# Tuning a minibinder against a VapC family toxin

The target is a bacterial VapC family toxin from a type II toxin-antitoxin system.

Target sequence: MKTYLIDTHIFIWAILENPKLSEKIVMLLKDTDNQIFVSQVSLFEIAIKQRLNKLPNFDISINELVEKIELVDFKILPIKNEHINTYNTIELVADHRDPFDRLLIATVFQEGITLISADEKFKYYQSQIQIIDNH

Starting binder: MSMMEILYERAQEIEDLEEVEELVIPAYMEYYNLIQQNIDDPELDDAIVDFRDVYEDDDAEDDERIELFKRFVYRLYEVVQANQ

The predicted pose of the binder on its target:
Amino acid sequence: MKTYLIDTHIFIWAILENPKLSEKIVMLLKDTDNQIFVSQVSLFEIAIKQRLNKLPNFDISINELVEKIELVDFKILPIKNEHINTYNTIELVADHRDPFDRLLIATVFQEGITLISADEKFKYYQSQIQIIDNH
Amino acid sequence: MSMMEILYERAQEIEDLEEVEELVIPAYMEYYNLIQQNIDDPELDDAIVDFRDVYEDDDAEDDERIELFKRFVYRLYEVVQANQ
């Protein structure tokens, strides 16, 4: 069994069945031998961005998202104290100051989970974490 | 002492960006609690947008990032206190 954590964009695209999601990633997400996690961090990010009108065209409620996560056999990974501690030790890169992304990096580092992401800025952390991009 | 009161006290003493970085996630969690309570404050929403735009801008000065974070936390505190 292989374990993956998807970032917020990959999660939104998966829920919407967005064609920006590559065929490789679609196959990884649907493979029943894989365990796919969505971090609780992504649920916080979505709720906040929805409130600030920064996610047009994605108005699915958090309760509906939790139900959908269960339907597609993903699991919610809760925020743990060690993720927060690691967040405080990660060196900031000059052009990557998104605190939700930073907490996701800290999470996958502590859990030893491979991150699936479309954000090229995560490559700055490739010496510390395993990343699969959306090519 | 509540997490919001701790945030407010610590924000008053912030001198460097590292302290902002330690408090950003706790501050967003308090904001999320307001969302859960259906408390709406456009001035707070604007303060958060202003903070995020500057905080994530590579060209911004650290003093500007600190100033906007304090404004975010101070408004957050006012809204939390008004809705107790």

All structures and outcomes here are computed rather than measured, and real binding may differ.

## Trial 1

Binder R65, in helix 4, rests against target R97 despite their shared positive charge. Does predicted binding survive R65Y intact?

No, it weakens, and the starting design remains the current lead. Tyrosine only grazes R97, and binder E21 loses its salt bridge to that arginine. This loss may outweigh the relief from repulsion and the contacts gained elsewhere.

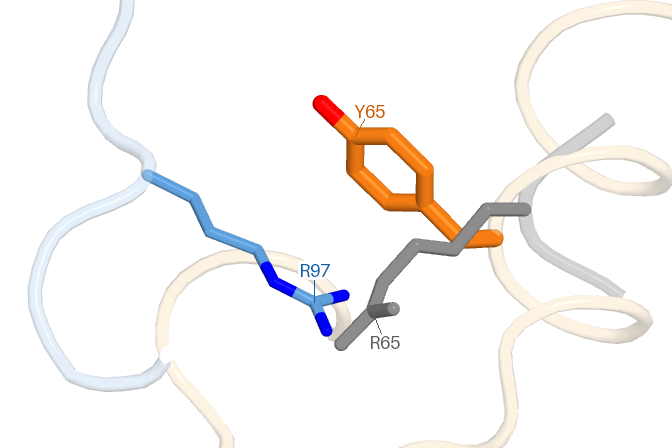
R65Y beside target R97, with the old side chain gray, the new one orange and target residues blue. In every panel, a dashed line is a polar contact in that particular model; a bond that most other predictions lack is treated as absent in the text.

## Trial 2

Binder Y28, in helix 2, packs against target I48, P99 and F100. The Y28R variant is a better binder than the current lead: agree or disagree?

Disagree; it is predicted to bind far worse. The model finds no reliable placement for it, probably because a charged, flexible arginine suits this nonpolar patch poorly.

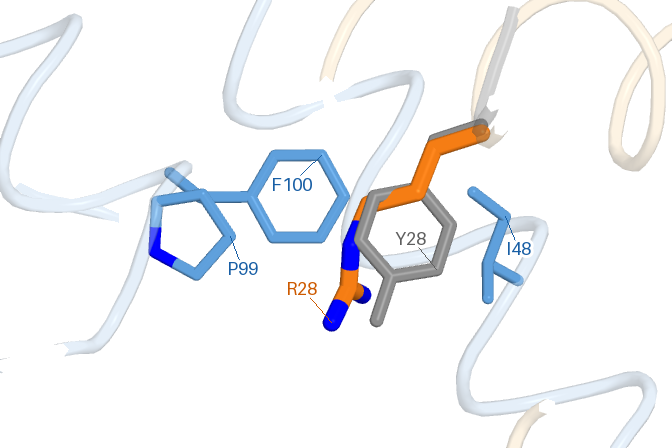
Y28R laid onto the earlier design's pose, with target I48, P99 and F100.

## Trial 3

Binder E21, in helix 2, forms a salt bridge with target R97. Does E21Q reduce affinity for the target?

Yes, predicted affinity falls. Glutamine touches target Y87 and L92 and gains a backbone hydrogen bond to Y87, but being neutral it cannot keep the salt bridge. Binder D58 pairs with R97 instead, apparently without making up the loss.

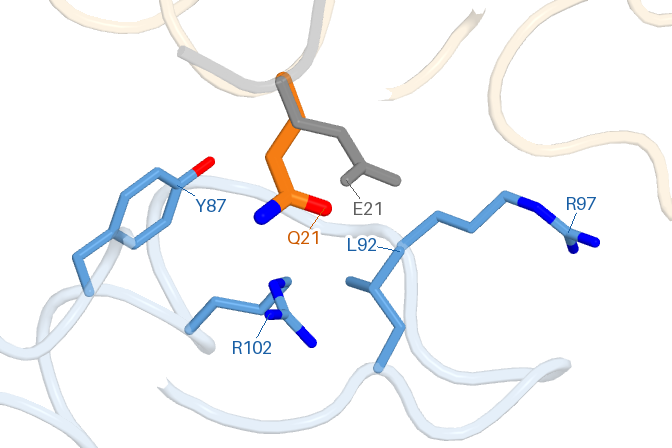
E21Q with target Y87, L92, R97 and R102.

## Trial 4

Binder Y32, in helix 2, lies against target F44 and A47. Is the Y32M variant going to bind the target worse?

Yes, far worse in the prediction, and its position on the target becomes uncertain. Methionine has neither tyrosine's ring nor its hydroxyl, so a nonpolar side chain alone seems insufficient here.

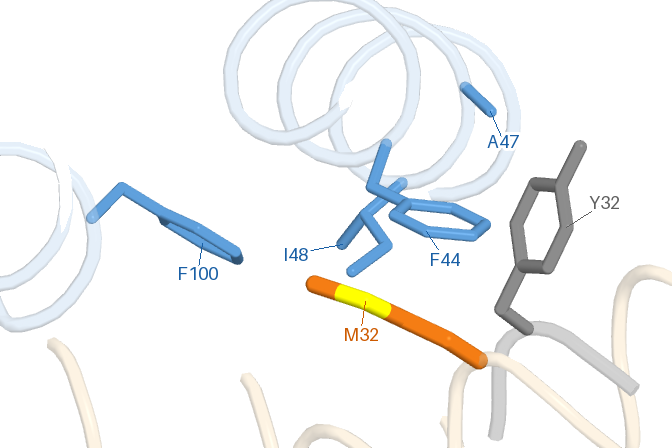
Y32M with target F44, A47, I48 and F100.

## Trial 5

Binder Y28 sits against the target's I48, P99 and F100. Would the Y28N variant outcompete the current lead?

No, it is expected to lose by a wide margin, with no convincing bound arrangement. Small, polar asparagine fares poorly just as long, charged arginine does, suggesting that this patch needs a broad, largely nonpolar partner.

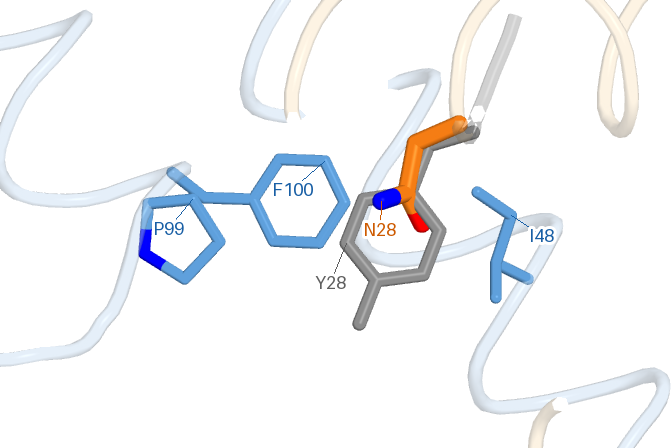
Y28N with target I48, P99 and F100.

## Trial 6

Binder E21 pairs its negative charge with target R97. Does predicted binding survive E21D intact?

Yes, and it improves greatly, making this variant the current lead. Aspartate keeps the salt bridge and adds a backbone hydrogen bond to target Y87. Glutamine also makes that bond, so the advantage probably comes from retaining the charge on a shorter side chain. Elsewhere, binder I48 now meets target L52, and binder R65 no longer packs against R97.

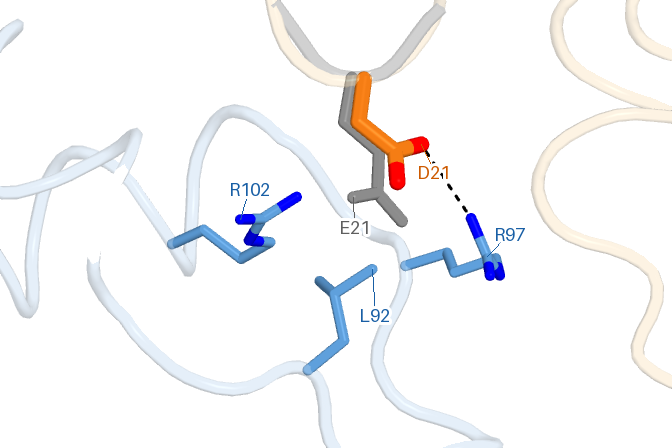
E21D with target L92, R97 and R102.

## Trial 7

Binder E56, in helix 3, lies near the similarly charged target D98. Adding E56S makes a better binder than the current lead: agree or disagree?

Disagree; predicted binding is much weaker. Serine makes no lasting contact with the target. Removing a repulsion ought to help, so the contacts do not explain this result. Glutamate's greater length or its stronger preference for helices may matter.

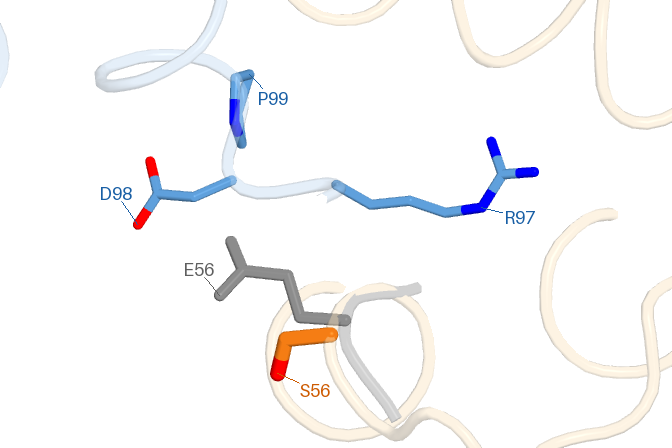
E56S with target R97, D98 and P99.

## Trial 8

Binder I35, in helix 2, packs against target I48 and R51. Does I35Q reduce affinity?

Yes, computed affinity drops sharply, and the model cannot dock the variant with confidence. A polar amide is probably a poor substitute for isoleucine against target I48 and the hydrocarbon stem of R51.

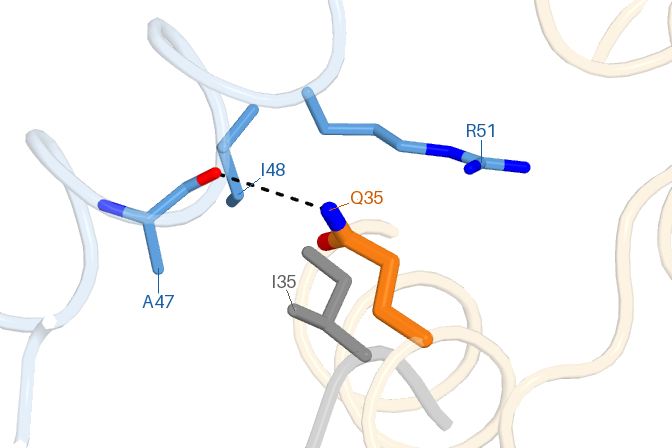
I35Q with target A47, I48 and R51.

## Trial 9

Binder V24, in helix 2, touches target P99. Is the V24I variant going to bind worse?

Yes, it is predicted to bind much worse. Isoleucine still touches P99, so the contacts offer no clear cause. One possibility is that the fit is too snug for an extra carbon.

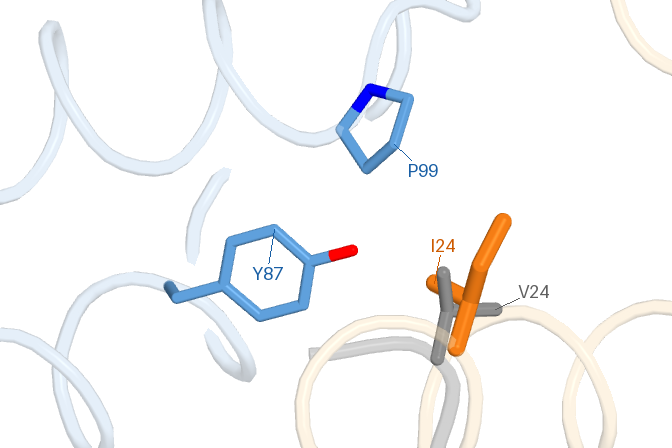
V24I with target Y87 and P99.

## Trial 10

Binder L34, in helix 2, has no persistent contact with the target. Would the L34E variant outcompete the current lead?

No, the prediction puts it far behind. Glutamate makes no lasting target contact either, so the effect is presumably indirect. Leucine may support the binder's own fold in a way that a charged residue cannot.

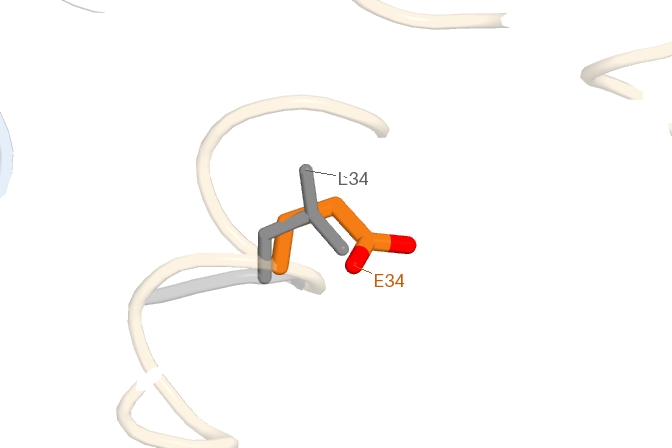
L34E, with no target residue close enough to be drawn.

## Trial 11

Binder D45, in helix 3, forms a salt bridge with target R51 and touches target L52. Does predicted binding survive D45E intact?

Yes, it is about the same, and the current lead stays. Glutamate packs against R51 and L52 without the salt bridge, while binder Y31 gains contact with L52. The added packing may offset the lost pairing.

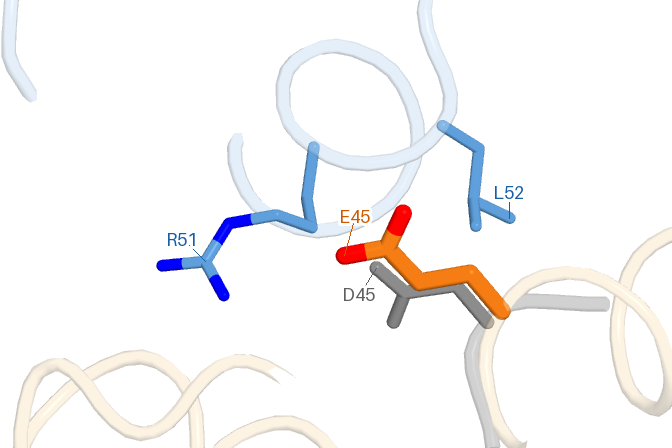
D45E with target R51 and L52.

## Trial 12

Binder D40, in the loop after helix 2, also forms a salt bridge with target R51. The D40E variant is a better binder than the current lead: agree or disagree?

Agree, it is predicted to bind better, and D40E joins E21D in the current lead. Yet glutamate only brushes R51, and binder D45 loses its bridge to R51 too. Meanwhile, binder Y55 gains contact with target P99, and binder E56 with target D98. The benefit may come from a small shift in how the binder sits.

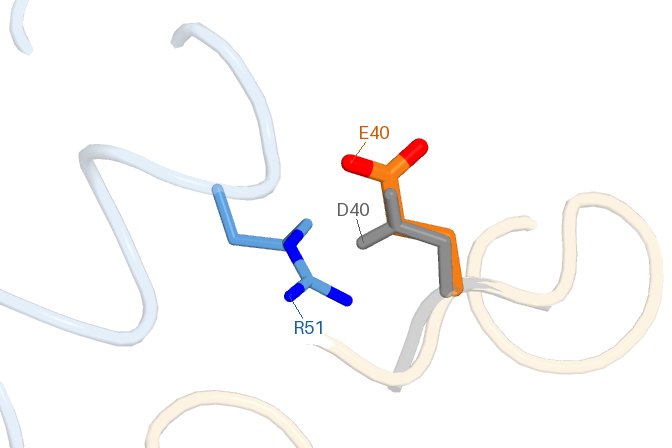
D40E with target R51.

## Trial 13

Binder Y32 rests on target F44 and A47. Does Y32F reduce affinity?

Yes, predicted affinity falls steeply. Phenylalanine keeps those contacts, but binder Y55 loses its packing against target P99, as does binder D45 against target R51. Together with Y32M, this suggests that the hydroxyl matters, although no hydrogen bond to the target is evident to explain why.

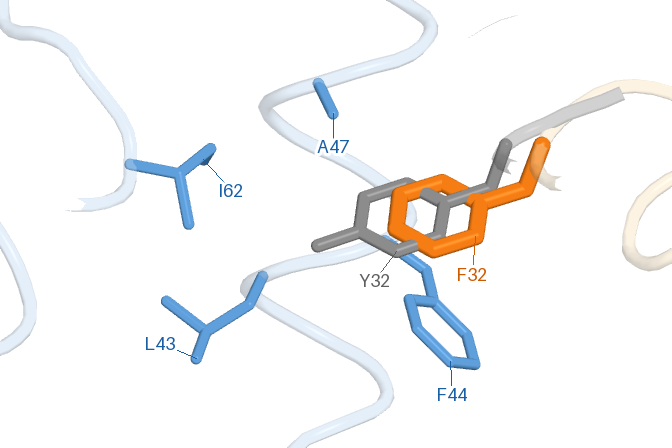
Y32F with target L43, F44, A47 and I62.

## Trial 14

Binder R52, in helix 3, sits near target K49, another positive residue. Is the R52M variant going to bind worse?

No, it is expected to bind better, and R52M is carried into the current lead. Methionine packs against target K54, as binder V49 now does, and binder D53 forms a salt bridge with that lysine. Removing the positive charge probably lets this helix settle against a lysine-bearing part of the target.

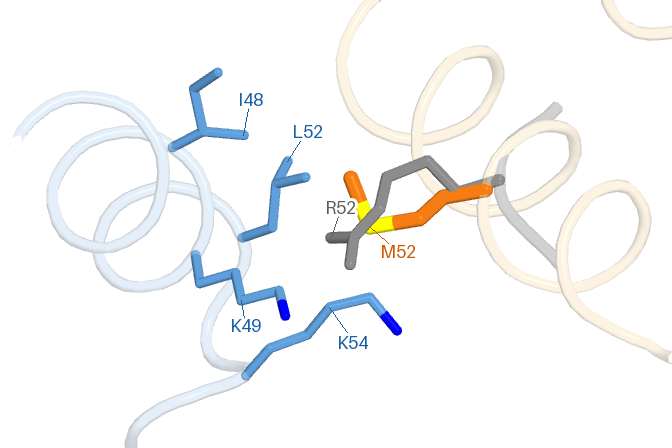
R52M with target I48, K49, L52 and K54.

## Trial 15

Binder L17, in helix 2, leans on target R97. Would the L17M variant outcompete the current lead?

No, it is predicted to lose badly, and no dependable complex emerges. Both side chains are nonpolar, so leucine's branched shape may be what helps, whether against R97 or within the binder.

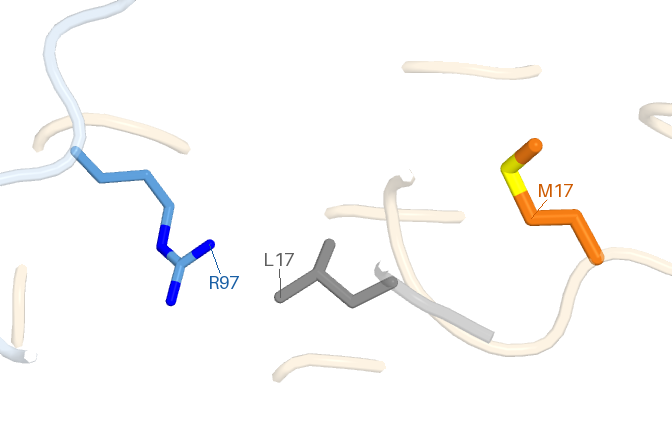
L17M laid onto the earlier design's pose, with target R97.

## Trial 16

Binder A60, in the loop after helix 3, makes no lasting target contact. Does predicted binding survive A60S intact?

Yes, it is essentially unchanged, and the current lead keeps its alanine. Serine also stays clear of the target, which likely explains why this small change matters so little.

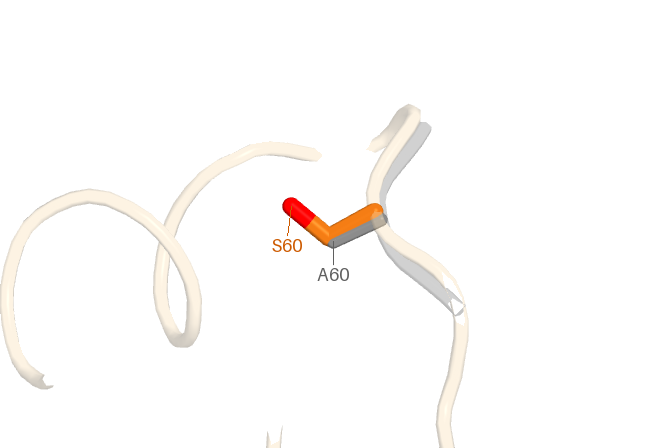
A60S, with no target residue near enough to be shown.

## Trial 17

Binder D58, in the same loop, touches target D95 despite their shared negative charge. The D58P variant is a better binder than the current lead: agree or disagree?

Disagree; predicted binding is about equal, so the mutation is not kept. Proline still touches D95 and removes the like-charge pairing, which suggests that this repulsion costs little.

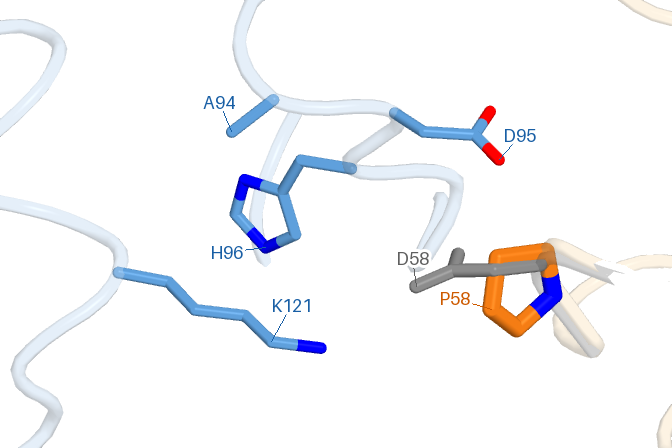
D58P with target A94, D95, H96 and K121.

## What this target wants from a binder

The best design combines E21D, D40E and R52M. It has a confidently modelled interface and is predicted to bind far better than the starting design.

Final binder: MSMMEILYERAQEIEDLEEVDELVIPAYMEYYNLIQQNIEDPELDDAIVDFMDVYEDDDAEDDERIELFKRFVYRLYEVVQANQ

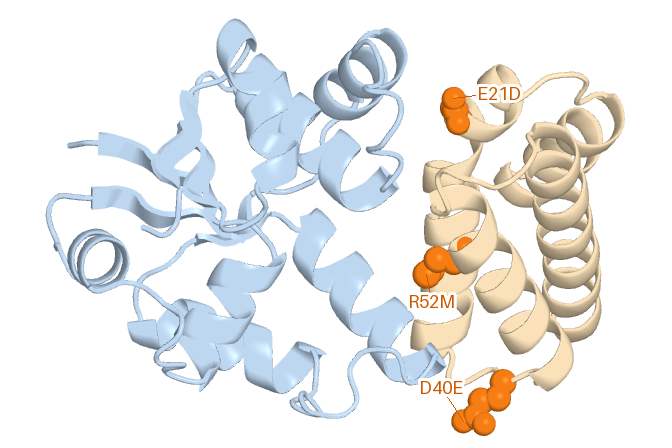
The whole final complex, with the target pale blue, the binder pale orange and the side chains that differ from the start as orange spheres.

The predictions favor a closely fitted, largely nonpolar face on binder helix 2. They prefer tyrosine at 28 against target I48, P99 and F100, tyrosine at 32 against target F44 and A47, valine at 24 against target P99, and isoleucine at 35 against target I48 and R51. Binder I25, M29 and Y31 complete this face but are untested.

Around it, the predictions favor a short acidic side chain at binder position 21 and leucine at 17, both facing target R97. Uncharged methionine is preferred at 52, where binder D53 can then pair with target K54. Glutamate is favored at 40 and 56 for less clear reasons, while 45, 58 and 60 tolerate the substitutions tried.

The predictions argue against putting polar residues in place of binder Y28 or I35, neutralizing position 21 or charging L34. Even conservative swaps such as V24I, Y32F and L17M are costly in the model. Nor is every like-charge pair worth removing: R52M improves predicted binding, D58P leaves it level, and R65Y and E56S weaken it.